Interviewer: The target is a TonB-like protein from Microvirga: MKQLAFGLTAVLLASTAAVAQQAPVGPPVNTLQEMGTALWSCWTPPPDTQNFQVTIRFSLKRSGEVLGKPMITYSTFNGTDEEQRIIMDRILASLDACTPVNLTPALGGAVAGRMLIMTFTSPSTKA

The starting binder is a nanobody, numbered sequentially: QVQLVESGGGLVQPGGSLRLSCAASGFTIRKFIMGWYRQAPGKQRELVARFNVYGITIYADSVKGRFTISGDNAKNTVYLQMNSLKPEDTAVYYCNALGATDGIVFIPQYYWGQGTQVTVSS

Modelled complex:
Amino acid sequence: MKQLAFGLTAVLLASTAAVAQQAPVGPPVNTLQEMGTALWSCWTPPPDTQNFQVTIRFSLKRSGEVLGKPMITYSTFNGTDEEQRIIMDRILASLDACTPVNLTPALGGAVAGRMLIMTFTSPSTKA
Amino acid sequence: QVQLVESGGGLVQPGGSLRLSCAASGFTIRKFIMGWYRQAPGKQRELVARFNVYGITIYADSVKGRFTISGDNAKNTVYLQMNSLKPEDTAVYYCNALGATDGIVFIPQYYWGQGTQVTVSS
């Protein structure tokens, strides 16, 4: 009577936990300031860019996953539509690499669904 | 007030080693993205290495396997161990910290040290 399950519950190896959640990135984040640095951790600007600034609006789920589609609200990059798409793709890739953010339950509850504004830059070349 | 103070630069022969230190005050390095940048004469400042506890440690391709960034939270200090140094590594090396403003509007706050010269020549 013991051989029933493991092969049959192999369908359950895609368990509800695996379907519902991705593993959070990094150690727990307790503050908005820590959340900002966690989200920038995977960002690298495009090569050969200077004085680059893009600001996006986005939201997180309680889980730390991105909720919905981030939108550009400001950019100093005044190029073609294709150039802007490339920048947005890199920002989205960096968010994907560093989410879900490992939010504490309290911070997750406080930020869930809120409008967040984040600026992405290339570092200054001045020493 | 936020301050970054680099030390450990100098003149070294090719194949040699140096360890750069960056002592931080006015903030806790654990909460920031810490890094090393360098600028050679006539070139733009480039990322050498950076890390924090929330993300991936990143190295420039030109230094992978030779340089190691690390931090000591108790000493609030970041290090760059540089091995197998080459003349191409000659530059001013800058410690950098990136943090966020407090709130739901995240504006990057960059802090820089004054730099330390590394010269690799015979």

Designer: Every structure and outcome here is a computed prediction, plausible but untested.

Interviewer: One mutant has serine in place of the binder's Leu98, which touches target Trp40, and asparagine in place of Phe106, which lies against Leu32, Met35, Gly36, Trp40, Leu116 and Met118. Where does it land relative to the starting baseline?

Designer: Far below it, by prediction. Both positions lose Trp40, and small polar side chains probably cover this hydrophobic patch poorly.

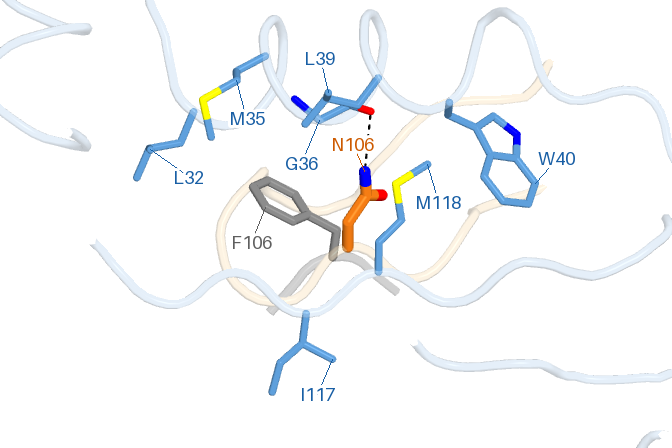
Asparagine (orange) in place of Phe106 (gray), with target residues in blue, including Gly36, Trp40 and Met118. Each close-up shows one of several predicted models, with close polar atoms joined by dashes; some don't hold up in repeat predictions, and the text doesn't count them.

Interviewer: Take phenylalanine in place of Tyr54, which meets target Pro27, Val29, Glu34 and Ala38, with glutamate in place of Leu98, beside Trp40. Does that make a better binder?

Designer: No, a worse one in the model. Phe54 shifts toward target Val25 and Cys98, while Glu98 only grazes Trp40, where a charge may be unwelcome.

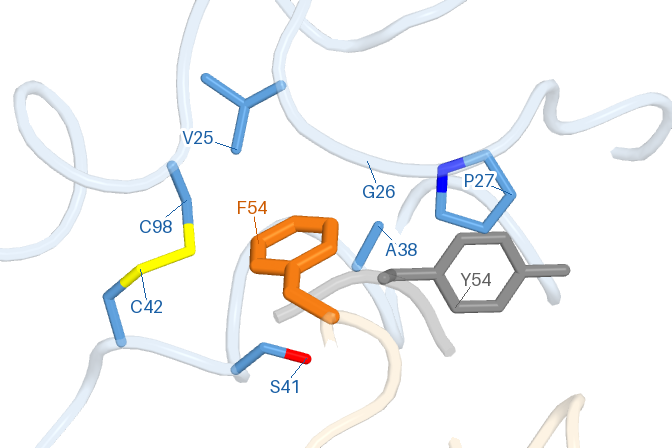
Phenylalanine in place of Tyr54, near target Val25, Pro27 and Cys98.

Interviewer: Would isoleucine in place of Val53, which touches target Pro27, and histidine in place of Tyr110, which touches Thr121 and Pro123, be a step backward?

Designer: No, the prediction is more like standing still. Ile53 moves to target Ala38 and His110 makes no lasting contact, suggesting the old contacts are dispensable.

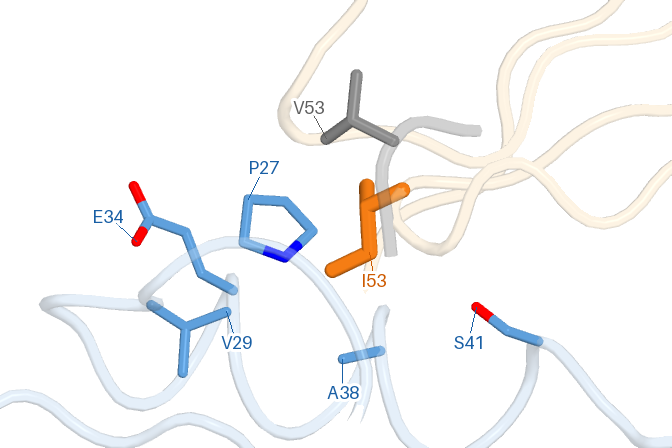
Isoleucine in place of Val53, near target Pro27 and Ala38.

Interviewer: Binder Ile33 rests on target Thr37 and Trp40, and Pro108 on Trp40, Thr119 and Thr121. Do tyrosine in place of Ile33 and threonine in place of Pro108 improve binding?

Designer: No, a large predicted regression, with no reliable bound arrangement. Disturbing two neighbors of Trp40 may be responsible.

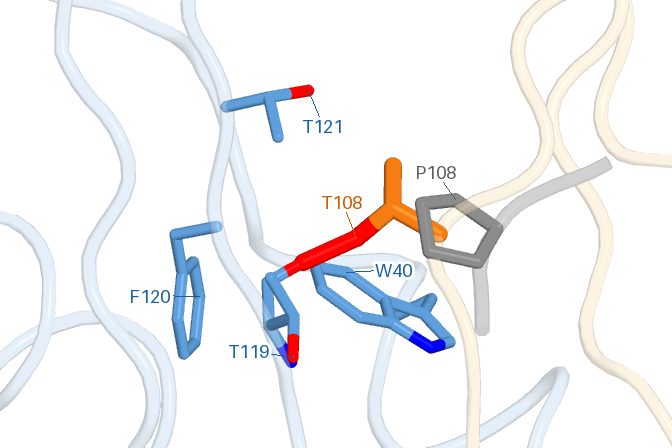
Threonine in place of Pro108, near target Trp40, Thr119 and Thr121.

Interviewer: Is a mutant with lysine in place of Tyr54, by target Pro27, and leucine in place of Phe106, by Met118, worse than the baseline?

Designer: No, they're predicted to be comparable. Lys54 hydrogen-bonds to the target's Ala97 backbone. Leu106 keeps Met35, Gly36 and Met118, so an aromatic ring seems unnecessary there.

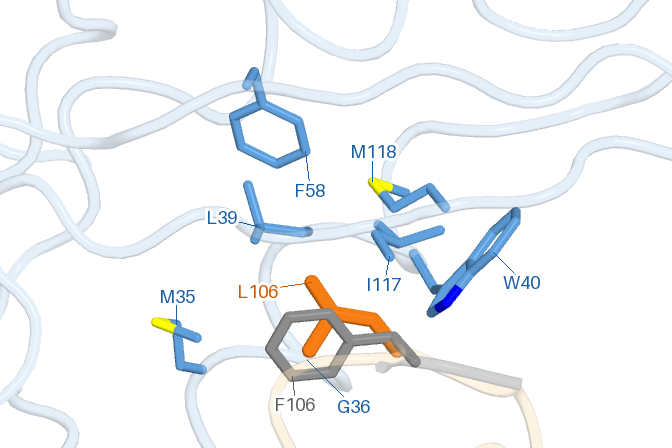
Leucine in place of Phe106, near target Met35, Gly36 and Met118.

Interviewer: Consider tryptophan in place of Leu98, next to target Trp40, and isoleucine in place of Gly103, which grazes Leu32. Where does this mutant land?

Designer: Far below the baseline in the model. Trp98 adds target Trp43 and Ile103 meets Leu32, but binder Ile104 loses Leu32, Arg114 and Leu116. The bulk may displace the CDR3 loop.

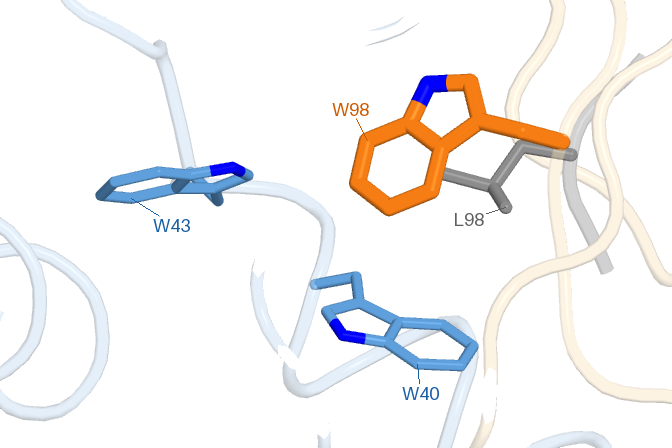
Tryptophan in place of Leu98, near target Trp40 and Trp43.

Interviewer: Do glutamine in place of Asn52, which hydrogen-bonds to target Ser41, and leucine in place of Val105, which touches Ile117, make a better binder?

Designer: No, a much worse one, as predicted. Both keep their partners, and binder Leu98 loses Trp40, but the contacts hardly explain such a drop.

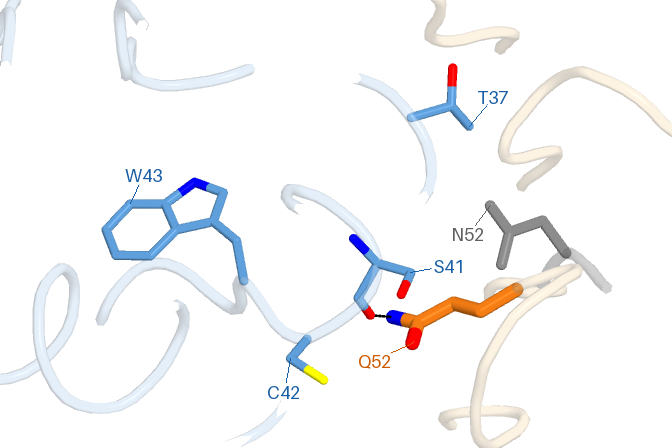
Glutamine in place of Asn52, near target Ser41 and Cys42.

Interviewer: Would alanine in place of Gly103, near target Leu32, and aspartate in place of Phe106, against Met35 and Met118, be a step backward?

Designer: Yes, predicted binding worsens sharply, and the model finds no convincing complex. Burying a charge is probably costly, though losing glycine's flexibility could also matter.

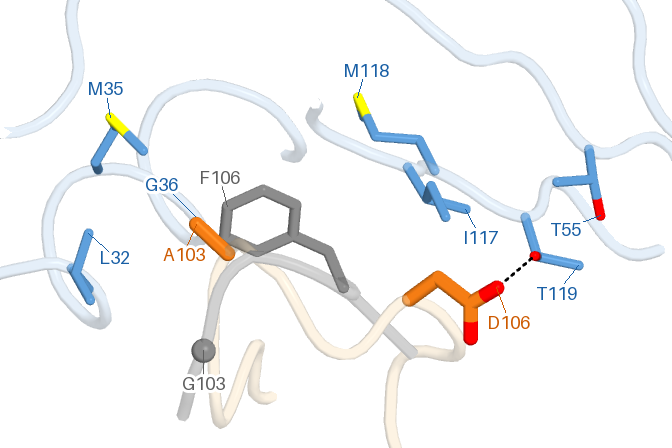
Aspartate in place of Phe106 and alanine in place of Gly103, near target Leu32, Met35 and Met118.

Interviewer: Binder Arg50 hydrogen-bonds to the backbone of target Trp40, Ser41 and Trp43, and Tyr110 touches Thr121 and Pro123. Are serine in place of Arg50 and aspartate in place of Tyr110 an improvement?

Designer: No, a large computed regression, leaving the binder's placement uncertain. Serine is probably too short for those bonds, although the aspartate may contribute.

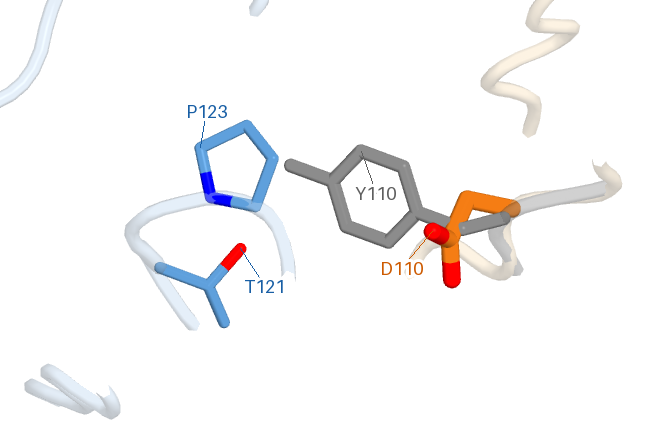
Aspartate in place of Tyr110, overlaid on the baseline's pose, near target Thr121 and Pro123.

Interviewer: With arginine in place of Ile33, on target Thr37 and Trp40, and asparagine in place of Tyr54, on Pro27 and Val29, is binding worse?

Designer: Yes, it's predicted to be worse. Arg33 bonds to the backbone of target Trp40 and Trp43, and Asn54 touches only Val25. The new bonds may not repay the lost packing.

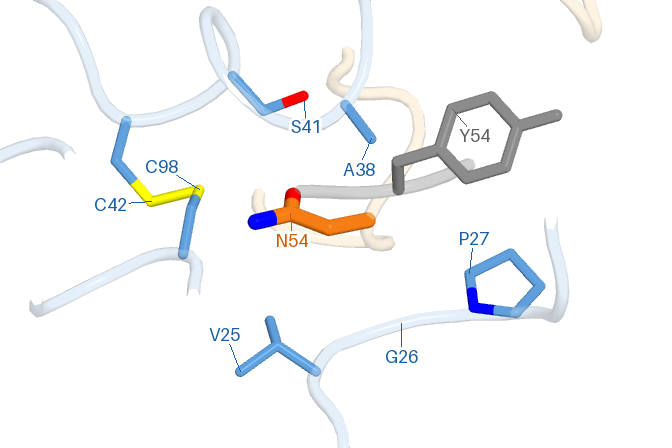
Asparagine in place of Tyr54, near target Val25 and Pro27.

Interviewer: Try arginine in place of Lys31, whose backbone bonds to target Thr37, and leucine in place of Asn52, which bonds to Ser41. Where does that land?

Designer: Far below the baseline, by prediction. Both bonds disappear, as does binder Arg50's bond to Ser41, so this polar network probably suffers.

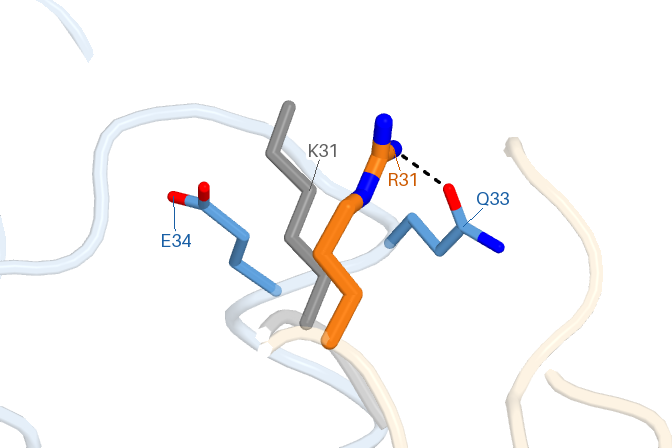
Arginine in place of Lys31, near target Gln33 and Glu34.

Interviewer: Binder Gly99 skims target Thr37 and Trp40, while Ile104 touches Leu32, Arg114 and Leu116. Do glutamine in place of Gly99 and leucine in place of Ile104 make a better binder?

Designer: Yes, in the model, and this becomes the baseline. Gln99 hydrogen-bonds to target Gln33, and binder Ala100 gains Thr37. Leu104 keeps Leu32, Leu116 and the backbone pairing with Ile117. A firmer hold on the helix may explain it, though neither mutation is tested alone.

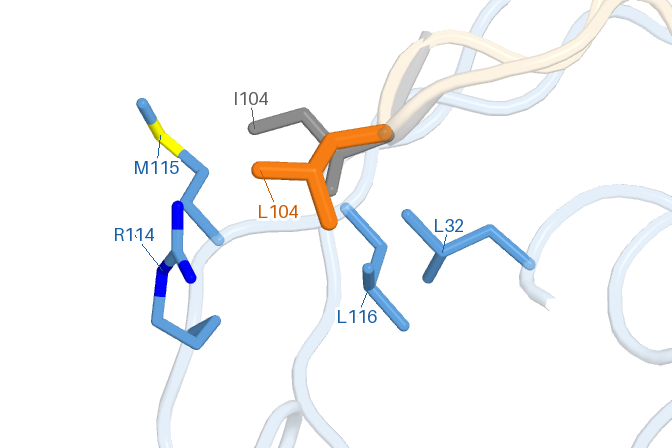
Leucine in place of Ile104, near target Leu32, Arg114 and Leu116.

Interviewer: Would tyrosine in place of Arg30, which has no stable contact, and methionine in place of Phe106, now against target Met35, Gly36, Trp40, Leu116 and Met118, be a step backward?

Designer: No, a predicted step forward, and both carry into the baseline. Met106 reaches target Leu39 and Phe58, perhaps because a flexible chain fits deeper between helix and strands. Tyr30 only brushes Pro27, but binder Lys31 gains a salt bridge with Glu34, so the credit is uncertain.

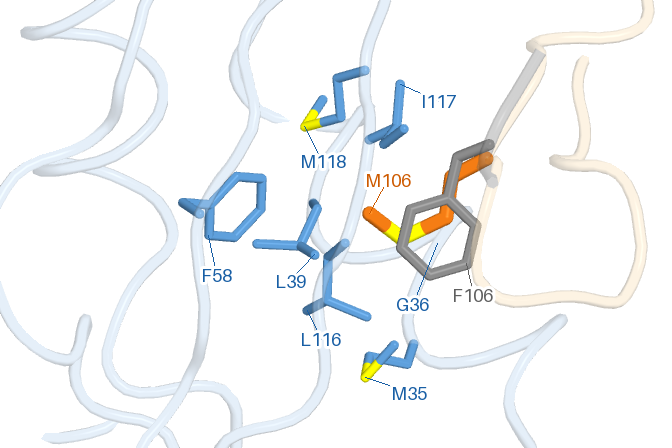
Methionine in place of Phe106, near target Leu39, Phe58 and Met118.

Interviewer: Do methionine in place of Arg50, bonded to the target's Ser41 and Trp43 backbone, and isoleucine in place of Val53, on Pro27, improve binding?

Designer: No, a large predicted regression. Met50 cannot make those bonds, and Lys31's salt bridge goes. Ile53 appeared in an earlier neutral mutant, so methionine is the likelier cause.

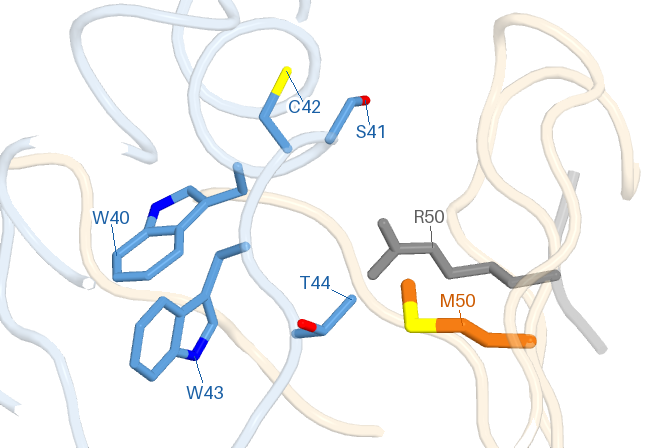
Methionine in place of Arg50, near target Ser41, Trp43 and Thr44.

Interviewer: Is proline in place of Val53, on target Pro27, with serine in place of Asp102, on Gln33, worse than the baseline?

Designer: Yes, worse in the model. Ser102 keeps Gln33, but Pro53 nearly loses Pro27, and the salt bridge to Glu34 disappears. Proline may distort CDR2.

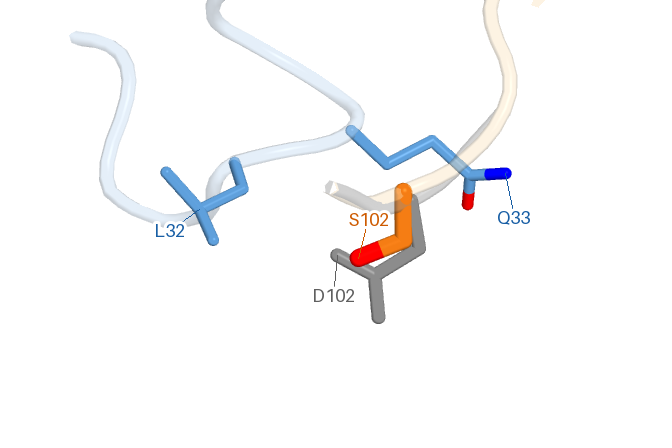
Serine in place of Asp102, near target Leu32 and Gln33.

Interviewer: Where does a mutant land with histidine in place of Thr101, which grazes target Gln33, and tyrosine in place of Met106, which reaches Leu39 and Phe58?

Designer: Far below the baseline, as computed. His101 still only grazes Gln33. Tyr106 loses Phe58 and bonds to the target's Leu32 backbone, and the binder shifts. Since phenylalanine fits, the hydroxyl may be the problem.

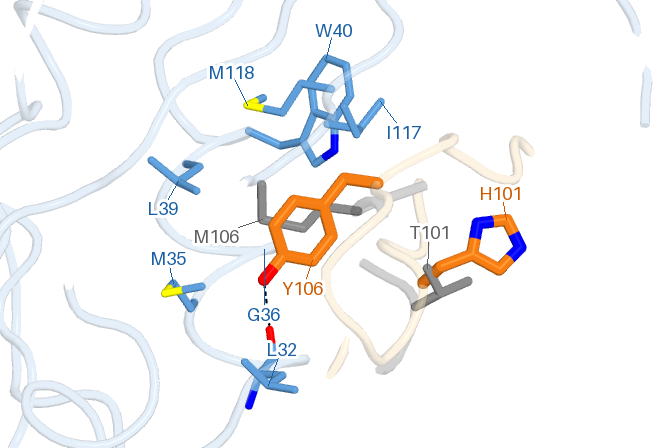
Tyrosine in place of Met106 and histidine in place of Thr101, near target Leu32, Leu39 and Met118.

Interviewer: Do glutamine in place of Asn52, now just brushing target Ser41, and arginine in place of Tyr54, on Val29, Thr37 and Ala38, make a better binder?

Designer: No, a worse one by prediction. Neither makes firm contact, and Lys31's salt bridge is lost. Lysine was tolerated at 54, so charge alone seems an unlikely explanation.

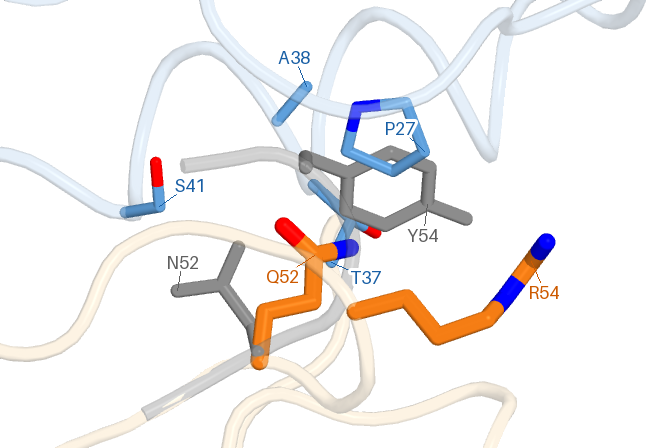
Arginine in place of Tyr54 and glutamine in place of Asn52, with the baseline overlaid on the new pose, near target Pro27, Ala38 and Ser41.

Interviewer: Would phenylalanine in place of Tyr30, which brushes target Pro27, and lysine in place of Arg50, bonded to Ser41 and Trp43, be a step backward?

Designer: No, predicted binding stands about still, so the baseline stays. Phe30 settles against Pro27, and Lys50 keeps both backbone bonds, suggesting that a long, positive donor is what matters.

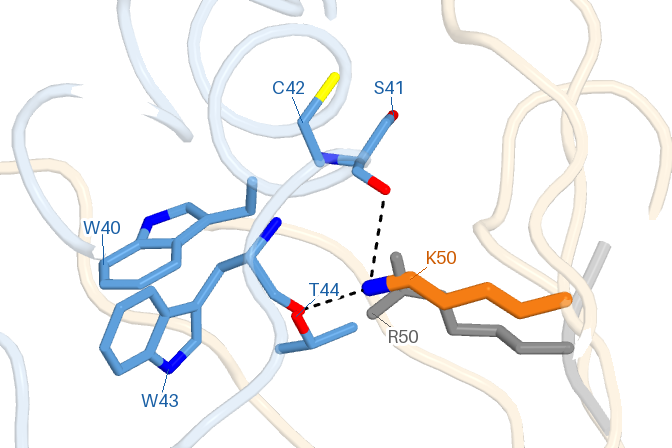
Lysine in place of Arg50, near target Ser41 and Trp43.

Interviewer: Which design comes out best overall?

Designer: The one carrying Tyr30, Gln99, Leu104 and Met106, confidently modelled and predicted to bind far better than the start: QVQLVESGGGLVQPGGSLRLSCAASGFTIYKFIMGWYRQAPGKQRELVARFNVYGITIYADSVKGRFTISGDNAKNTVYLQMNSLKPEDTAVYYCNALQATDGLVMIPQYYWGQGTQVTVSS

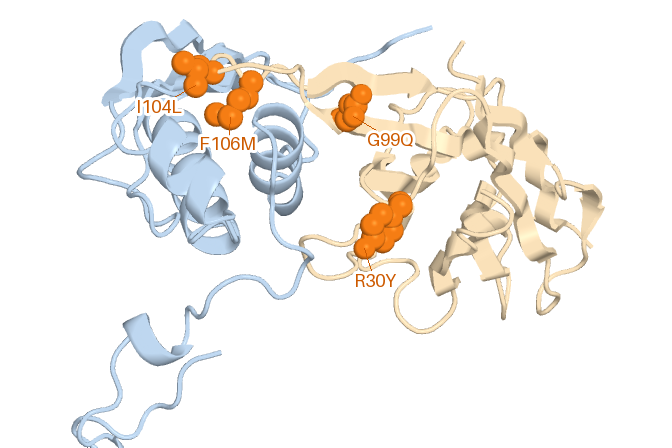
The final complex, with target pale blue, binder pale orange and changed side chains as orange spheres.

Interviewer: What does this target want from a binder?

Designer: The predictions favor hydrophobic side chains at binder positions 104 and 106, with their backbone paired to target Ile117. Leucine suits 104, and methionine at 106 reaches Leu39 and Phe58. They favor arginine or lysine at 50 for the backbone of target Ser41 and Trp43, glutamine at 99 for Gln33, and lysine at 31 for Glu34. Binder Ile33 and Pro108 cover Trp40, and Tyr54 covers Val29 and Ala38.

They discourage polar or charged groups at 106, serine or methionine at 50, and replacing Asn52, Leu98 or Gly103. Because the mutations come in pairs, each single-position preference remains an inference.